# Design review: a minibinder against acylphosphatase

The target is an acylphosphatase from Planctomycetota.

Target sequence: MGETSATPIRRRVLFQGRVQGVGFRYTTASIARRHPVVGFVRNLPDGSVELVAEAAPSVLDQFLADIASEFAGNIRQQEVREAVRDEDFANFEIRR

Starting binder sequence: SLDERLEALGQSLEDLLAAGVSPEVTELLLRAFLEANGVSPDDSRRIVAKWRRIAPPIEAYRRQ

A model of the two together, with the target as the first chain:
């Protein structure tokens, strides 16, 4: 029942649908500037978009909601998982 | 298919914007593609309108 909105967690999200070639990565990075979030977004070869984001849980919820609001008609499915910490992030970037 | 080619074009246009090509040029390329592929005027207007919303975040990212 508890969560620590100040304690960062890392989520990995896969977005599927008409999500490449529609400015998804750049819009996500723009939204990220309005949140205290770090991580990356990149296109995957299978046509999906991978987002790895680290922030307080409530910040991640708001960040993901903003993305979904911008791309509701494009996103067919998203898979959200808590991710292990296998690298450190200093900022939010678009990755190749 | 047309959907696959349009997706590939969109990725190329994003790259061009990020490289500094003007939004006007990317829009002209998009319109030429849609016309060459017989996309209806209504669909073309919708697609171009969505493309116009894409350019500002790409330009903002490029400037960083």
């Amino acid at each position: 029942m508890g969560e620590t909105s100040a304690t960062p967690i890392r989520r990995r999200v896969l977005f599927q649908g008409r999500v490449q070639g529609v400015g998804f990565r750049y819009t996500t990075a723009s939204i990220a500037r309005r949140h205290p979030v770090v991580g990356f977004v990149r296109n995957l070869p299978d046509g999906s978009v991978e987002l790895v984001a680290e922030a307080a849980p409530s910040v991640l919820d708001q960040f993901l909601a903003d993305i979904a609001s911008e791309f509701a008609g494009n996103i067919r499915q998203q898979e959200v998982r808590e991710a292990v910490r296998d690298e450190d992030f200093a900022n939010f970037e678009i990755r190749r | 298919s047309l959907d696959e080619r349009l997706e590939a074009l969109g990725q190329s246009l994003e790259d061009l914007l990020a490289a500094g090509v003007s939004p006007e040029v990317t829009e002209l390329l998009l319109r030429a593609f849609l016309e060459a592929n017989g996309v209806s005027p209504d669909d073309s207007r919708r697609i171009v309108a969505k493309w116009r919303r894409i350019a500002p975040p790409i330009e903002a990212y490029r400037r960083q």

All structures and binding outcomes here are computed predictions, and none has been measured.

## 1. Positions 11, 14 and 18

The starting design is the first template, and this variant changes its first helix: Q to E at position 11, E to K at 14 and A to I at 18. Q11 hydrogen-bonds to target Q20, and A18 rests against target Y26. E14 hydrogen-bonds to the target backbone at G21, V22 and G23, lies against G21 and Y26, and forms a salt bridge with R25.

The variant ranks far worse, with no reliable binding pose. A likely contributor is K14, which cannot accept hydrogen bonds from backbone NH groups and brings a positive charge toward target R25.

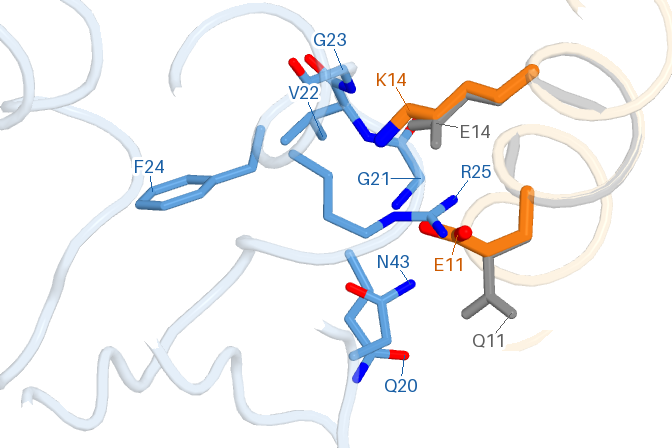
E to K at 14 and Q to E at 11, overlaid on the template's pose near target Q20 to R25, with old side chains gray, new ones orange and target residues blue. Each close-up shows one of several predicted models, with close polar atoms joined by dashes; the text counts only contacts that most of the models share.

## 2. Positions 14 and 60

The substitutions are E to M at position 14 and, in helix 3, A to L at 60. E14 holds the target's glycine-rich loop and R25, while A60 only grazes target R33.

This pair ranks far worse and yields no dependable complex. Methionine has roughly glutamate's reach without its charge, suggesting that filling the space is not enough, although L60 may contribute.

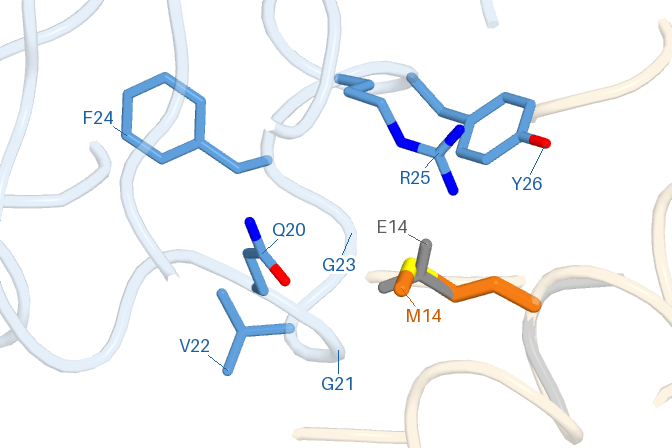
E to M at 14, overlaid on the template's pose beside target Q20 to Y26.

## 3. Positions 11, 14 and 61

This variant takes Q to N at position 11, E to K at 14 and Y to A at 61. Q11 and E14 bond to the target loop, and Y61, in helix 3, sits against target Y26 and I94.

It ranks far worse, and its placement is uncertain. The shorter amide, reversed charge and missing ring disturb both contacting helices, so blame cannot be divided.

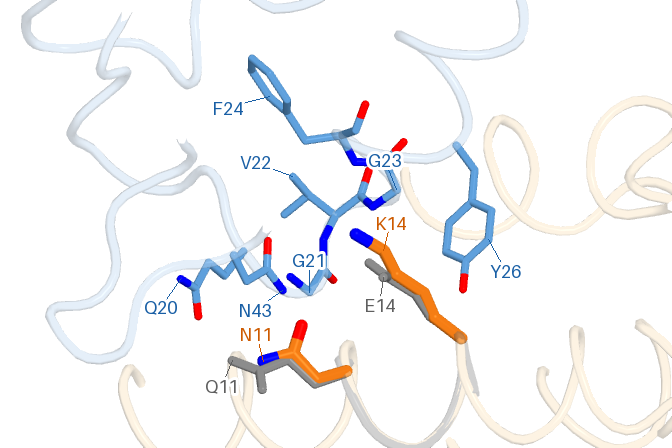
E to K at 14 and Q to N at 11, overlaid on the template's pose near target Q20 to F24 and Y26.

## 4. Positions 14, 50 and 64

Here the substitutions are E to F at position 14, K to R at 50 and Q to L at 64. E14 pairs with target R25, K50 lies near the similarly charged target R18, and the terminal Q64 touches target R33.

The result ranks far worse, without a credible pose. Phenylalanine probably leaves the loop's backbone without a polar partner, and R50 does nothing to remove the like charge.

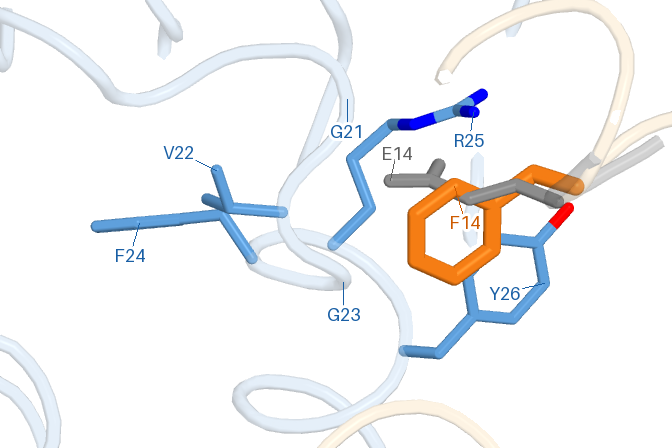
E to F at 14, overlaid on the template's pose against target G21 to Y26.

## 5. Positions 7, 11 and 24

This variant carries E to R at position 7, Q to A at 11 and E to R at 24. E7 brushes target Q20 and G21, Q11 bonds to Q20, and E24, in helix 2, has no lasting target contact.

Even with E14 intact, it ranks far worse and finds no settled pose. Alanine cannot make Q11's hydrogen bond, and the added positive charge may suit this arginine-rich surface poorly.

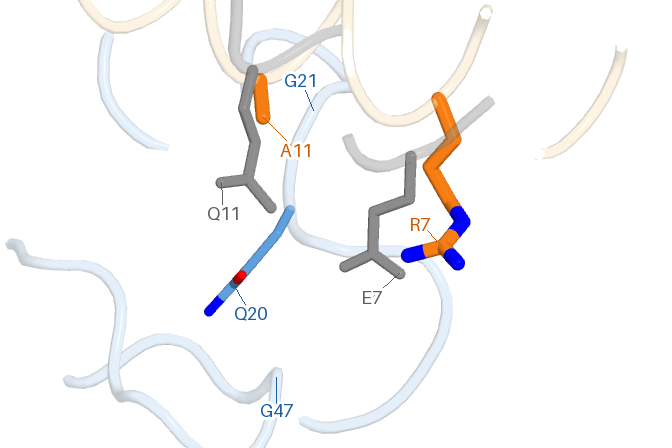
Q to A at 11 and E to R at 7, with target Q20, G21 and G47.

## 6. Positions 10 and 61

The substitutions are G to L at position 10 and Y to H at 61. G10 makes slight contact with target G21, and Y61 lies against target Y26 and I94.

The variant ranks worse, with no trustworthy pose. Leucine may crowd the loop, or the smaller, more polar histidine may cover the hydrophobic patch less well.

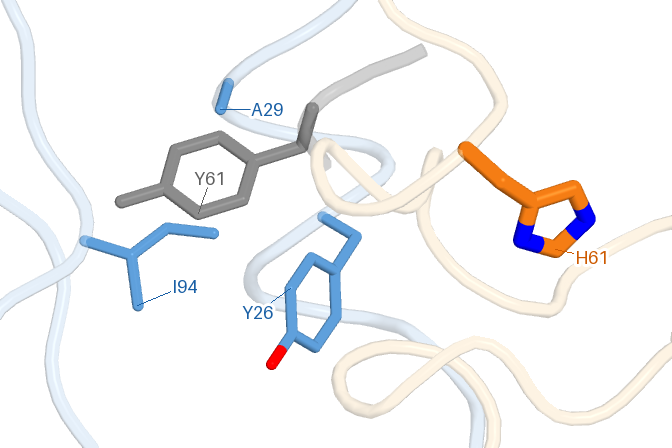
Y to H at 61, overlaid on the template's pose with target Y26, A29 and I94.

## 7. Positions 15, 18 and 58

This variant combines D to E at position 15, A to G at 18 and I to N at 58. D15 skims target R25 and Y26, while A18 and I58 both rest on Y26.

Together the substitutions rank far worse, and no firm pose emerges. G18 and N58 remove nonpolar surface around target Y26, and both tend to weaken helices, which may explain the decline.

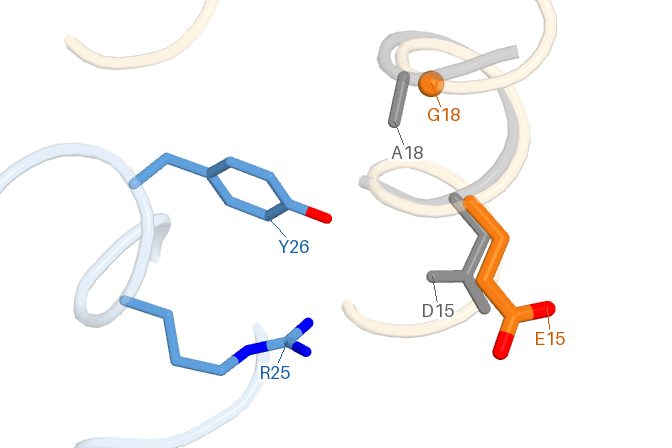
D to E at 15 and A to G at 18, overlaid on the template's pose by target R25 and Y26.

## 8. Positions 14 and 50

The substitutions are E to T at position 14 and K to D at 50. E14 engages the target loop and R25, and K50 sits near target R18.

The variant ranks far worse and cannot be placed reliably. D50 could in principle attract R18, but any benefit appears outweighed, perhaps because threonine is too short and lacks the charge to replace E14.

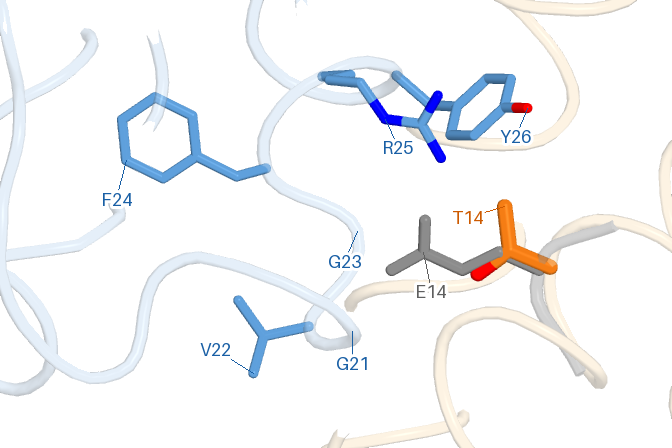
E to T at 14, overlaid on the template's pose facing target G21 to Y26.

## 9. Positions 57 and 61

Helix 3 receives P to L at position 57 and Y to R at 61. P57 contacts target Y26 and T27, and Y61 contacts target Y26 and I94.

This combination ranks worse, and the modelled complex is doubtful. A flexible, charged arginine is plausibly a poor substitute for a ring against I94, though this variant cannot separate its effect from leucine's.

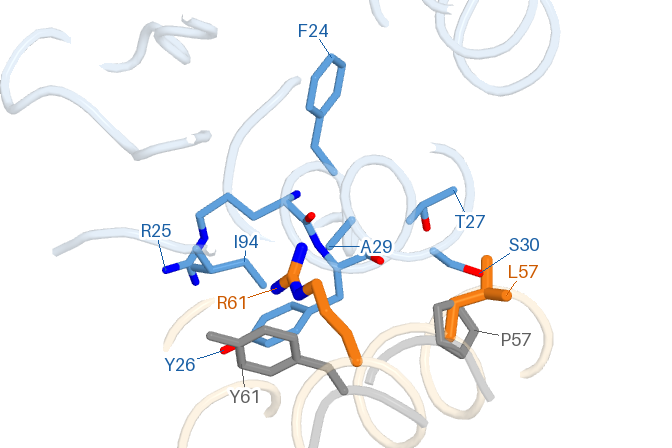
Y to R at 61 and P to L at 57, overlaid on the template's pose near target Y26, T27, S30 and I94.

## 10. Positions 14, 58 and 64

This variant has E to Q at position 14, I to K at 58 and Q to A at 64. E14 bonds to the target loop and R25, I58 meets target Y26, and Q64 meets target R33.

It ranks far worse, lacking a convincing pose. Glutamine keeps glutamate's shape but cannot form the salt bridge. That may matter, but so may the charge K58 brings to a nonpolar contact.

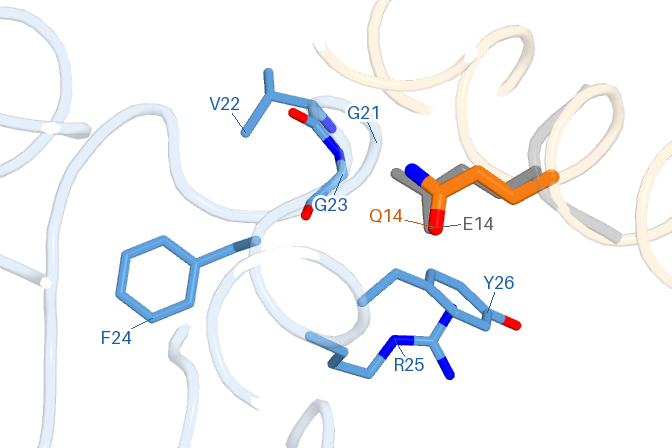
E to Q at 14, overlaid on the template's pose alongside target G21 to Y26.

## 11. Positions 54 and 58

The substitutions are I to F at position 54 and I to L at 58. I54 fits against target V22 and G23, and I58 against target Y26.

Although both remain hydrophobic, the variant ranks far worse and has no secure pose. Shape seems to matter here: the ring may be too bulky for the loop, or leucine's different branching may fit poorly.

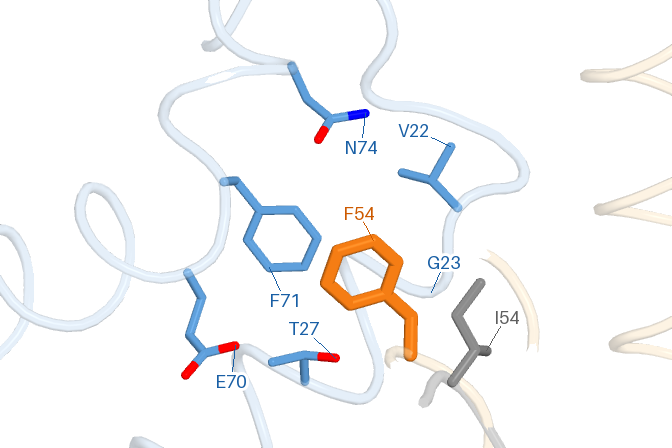
I to F at 54, overlaid on the template's pose among target V22, G23, T27, E70 and F71.

## 12. Positions 3, 4 and 23

This variant takes D to I at position 3 and E to D at 4, both in helix 1, and P to A at 23, in helix 2. None of the old residues touches the target consistently.

It ranks far better and becomes the template, carrying all three substitutions forward. I3 lightly touches target R18, while D4 and A23 have no regular contact. Elsewhere, binder Y61 gains a hydrogen bond to the backbone of target I94, and binder K50 is no longer close to R18. A subtle shift in how the helices sit could be responsible, but the contacts do not single out a substitution.

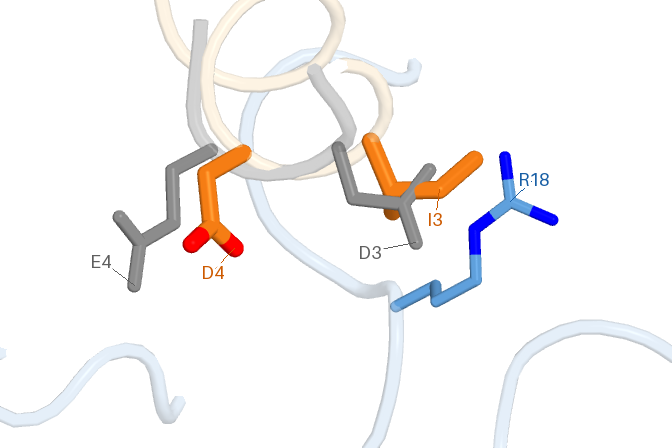
D to I at 3 and E to D at 4, with target R18.

## 13. Positions 7, 58 and 61

The new template receives E to Y at position 7, I to M at 58 and Y to R at 61. E7 now rests on target Q20, and I58 on target Y26. Y61 covers target Y26, A29 and I94 and bonds to the I94 backbone.

The variant ranks far worse, with its pose unresolved. Losing Y61's ring is a plausible cause, as in variant 9, although Y7 and M58 also alter contacting residues.

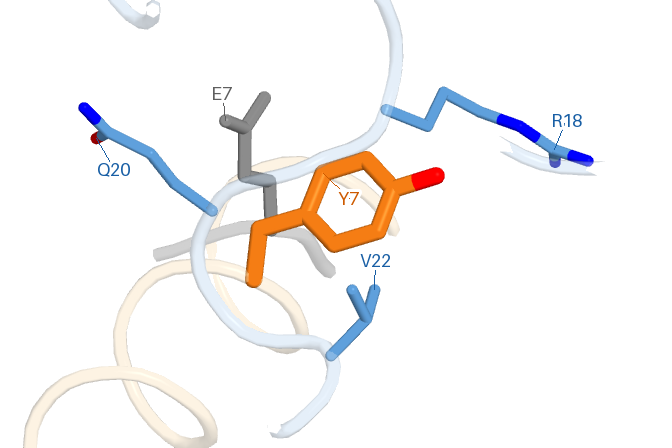
E to Y at 7, beside target R18, Q20 and V22.

## 14. Positions 25 and 57

The substitutions are V to E at position 25 and P to L at 57. V25, in helix 2, has no persistent target contact, while P57 touches target Y26 and T27.

This variant ranks far better, and both substitutions pass into the next template. L57 lies against target T27, and E25 makes no steady contact. Binder positions 14, 18 and 57 lose their packing against target Y26, and binder I54 loses target V22, so added contact does not explain the gain. Replacing proline may steady helix 3, or E25 may help through overall charge. Since leucine is accommodated here, R61 becomes the likelier problem in variant 9, although the templates differ.

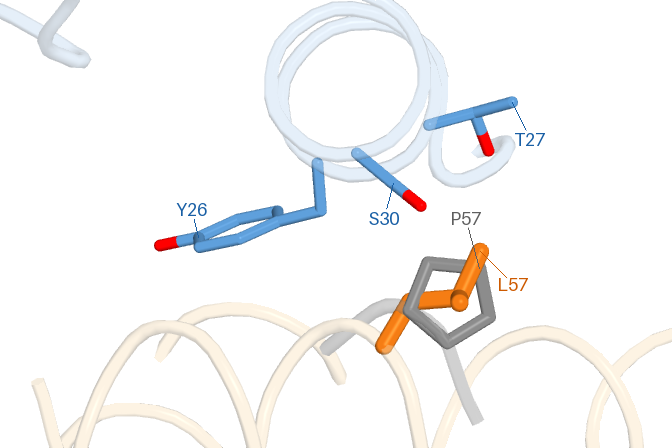
P to L at 57, with target Y26, T27 and S30.

## 15. Positions 53, 57 and 61

This variant has R to K at position 53, L to V at 57 and Y to W at 61. R53 grazes target E70, L57 touches target T27, and Y61 spans target Y26, A29 and I94, bonding to the I94 backbone.

It ranks far worse. K53 has no stable contact, V57 meets Y26 and T27, and W61 keeps Y26 and I94 but loses A29 and the hydrogen bond. Binder E14 regains target Y26 and binder I54 regains target V22, to no net benefit. The missing tyrosine hydroxyl may be costly, as may valine's weaker helix preference.

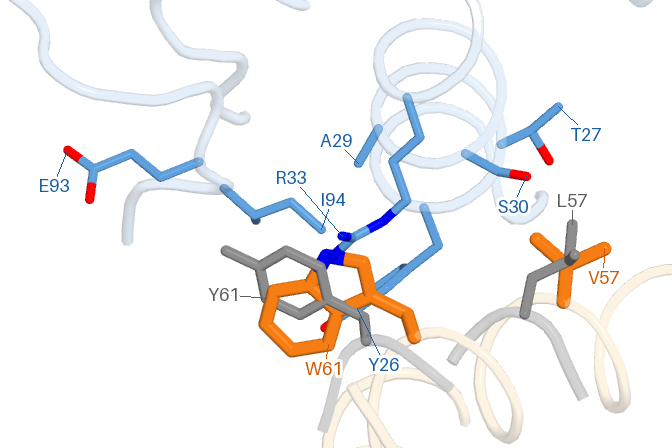
Y to W at 61 and L to V at 57, near target Y26, T27, A29 and I94.

## 16. Positions 14, 50 and 58

The substitutions are E to G at position 14, K to A at 50 and I to M at 58. In this template, E14 touches target G21, bonds to the V22 and G23 backbone, and pairs with R25. K50 brushes target V22, and I58 rests on target Y26.

The variant ranks far worse and gives no reliable complex. Glycine removes all of E14's side-chain interactions and may loosen helix 1, probably the largest of these disturbances.

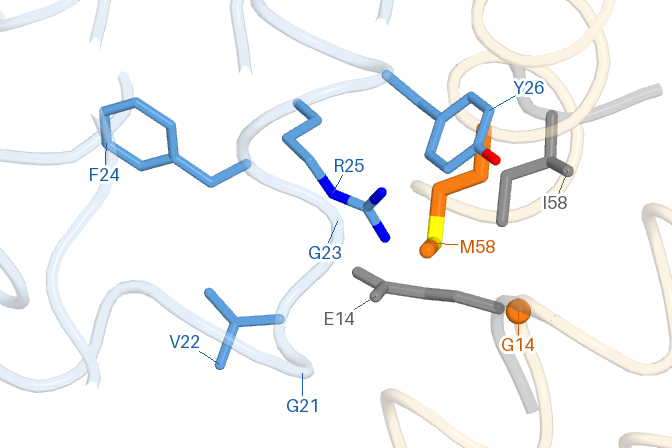
E to G at 14 and I to M at 58, overlaid on the template's pose by target G21 to Y26.

## 17. Positions 14 and 50

This variant swaps charges, with E to K at position 14 and K to E at 50. E14 holds the target loop and R25, whereas K50 scarcely reaches target V22.

The swap ranks far worse, leaving the pose in doubt. Net charge is unchanged, which suggests that the location of the carboxylate matters.

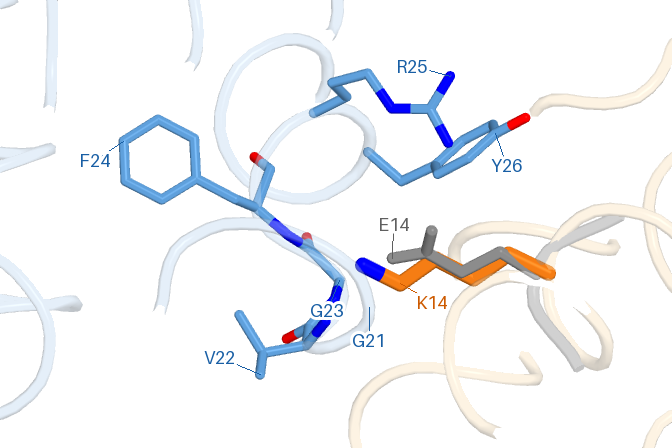
E to K at 14, overlaid on the template's pose next to target G21 to Y26.

## 18. Positions 11 and 51

The substitutions are Q to N at position 11 and W to T at 51. Q11 hydrogen-bonds to target Q20 and lies against Q20 and G21, while W51 just reaches G21.

This pair ranks far worse, with no dependable placement. Asparagine may fall short of Q20, and losing the large tryptophan could unsettle the binder's own core.

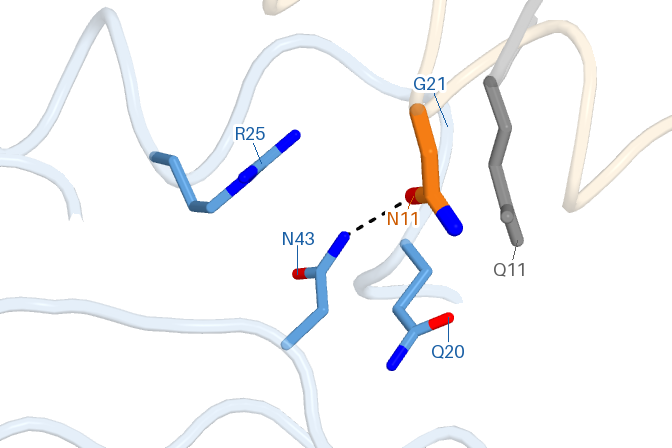
Q to N at 11, with target Q20, G21, R25 and N43.

## 19. Positions 7, 11 and 14

This variant takes E to G at position 7, Q to R at 11 and E to R at 14. E7 skims target R18, Q20 and G21, Q11 bonds to target Q20, and E14 engages the target loop and R25.

It ranks far worse, and no credible pose remains. The arginines are probably repelled by target R25, and neither can accept the loop's backbone hydrogen bonds.

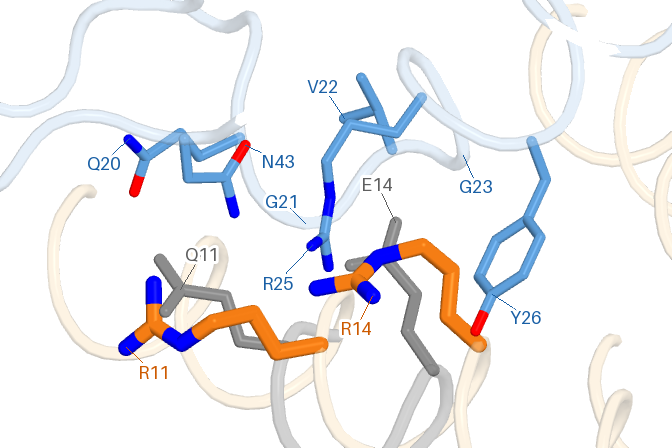
E to R at 14 and Q to R at 11, near target Q20 to G23, R25 and Y26.

## The best design and what the target favors

Variant 14 is the best design. It adds I3, D4, A23, E25 and L57 to the starting sequence, ranks far better than the start, and has a confidently predicted interface.

Final binder sequence: SLIDRLEALGQSLEDLLAAGVSAEETELLLRAFLEANGVSPDDSRRIVAKWRRIAPLIEAYRRQ

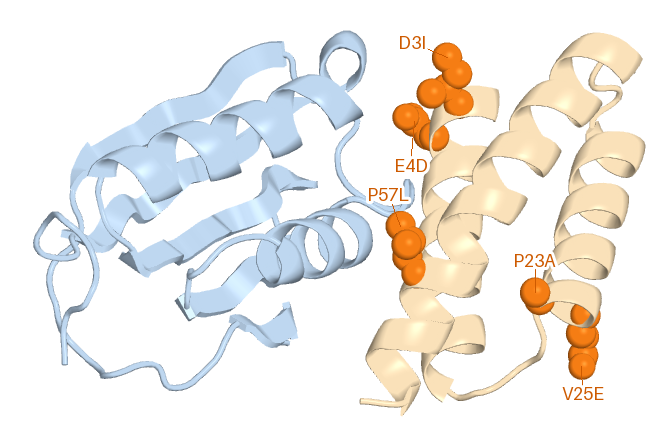
The final complex, with the target pale blue, the binder pale orange and side chains that differ from the start as orange spheres.

On helix 1, the predictions favor glutamate at position 14, bonding to the backbone of target V22 and G23 and pairing with R25, and glutamine at 11, reaching target Q20. Every variant replacing either ranks far worse, though always with other substitutions present.

On helix 3, they favor aliphatic side chains that fit closely: I54 against target G23, L57 against T27 and I58 against Y26. Tyrosine at 61 supplies both a ring for target Y26, A29 and I94 and a hydrogen bond to the I94 backbone. At the binder's end, Q64 hydrogen-bonds to target R33, though its importance is untested in isolation.

The predictions argue against removing or reversing the charge at 14, shortening position 11, or replacing Y61, and they caution against assuming that hydrophobic residues at 54 and 58 are interchangeable. Both gains in predicted binding keep Q11, E14, I54, I58 and Y61, change peripheral residues and replace a helical proline, although no single substitution can be credited.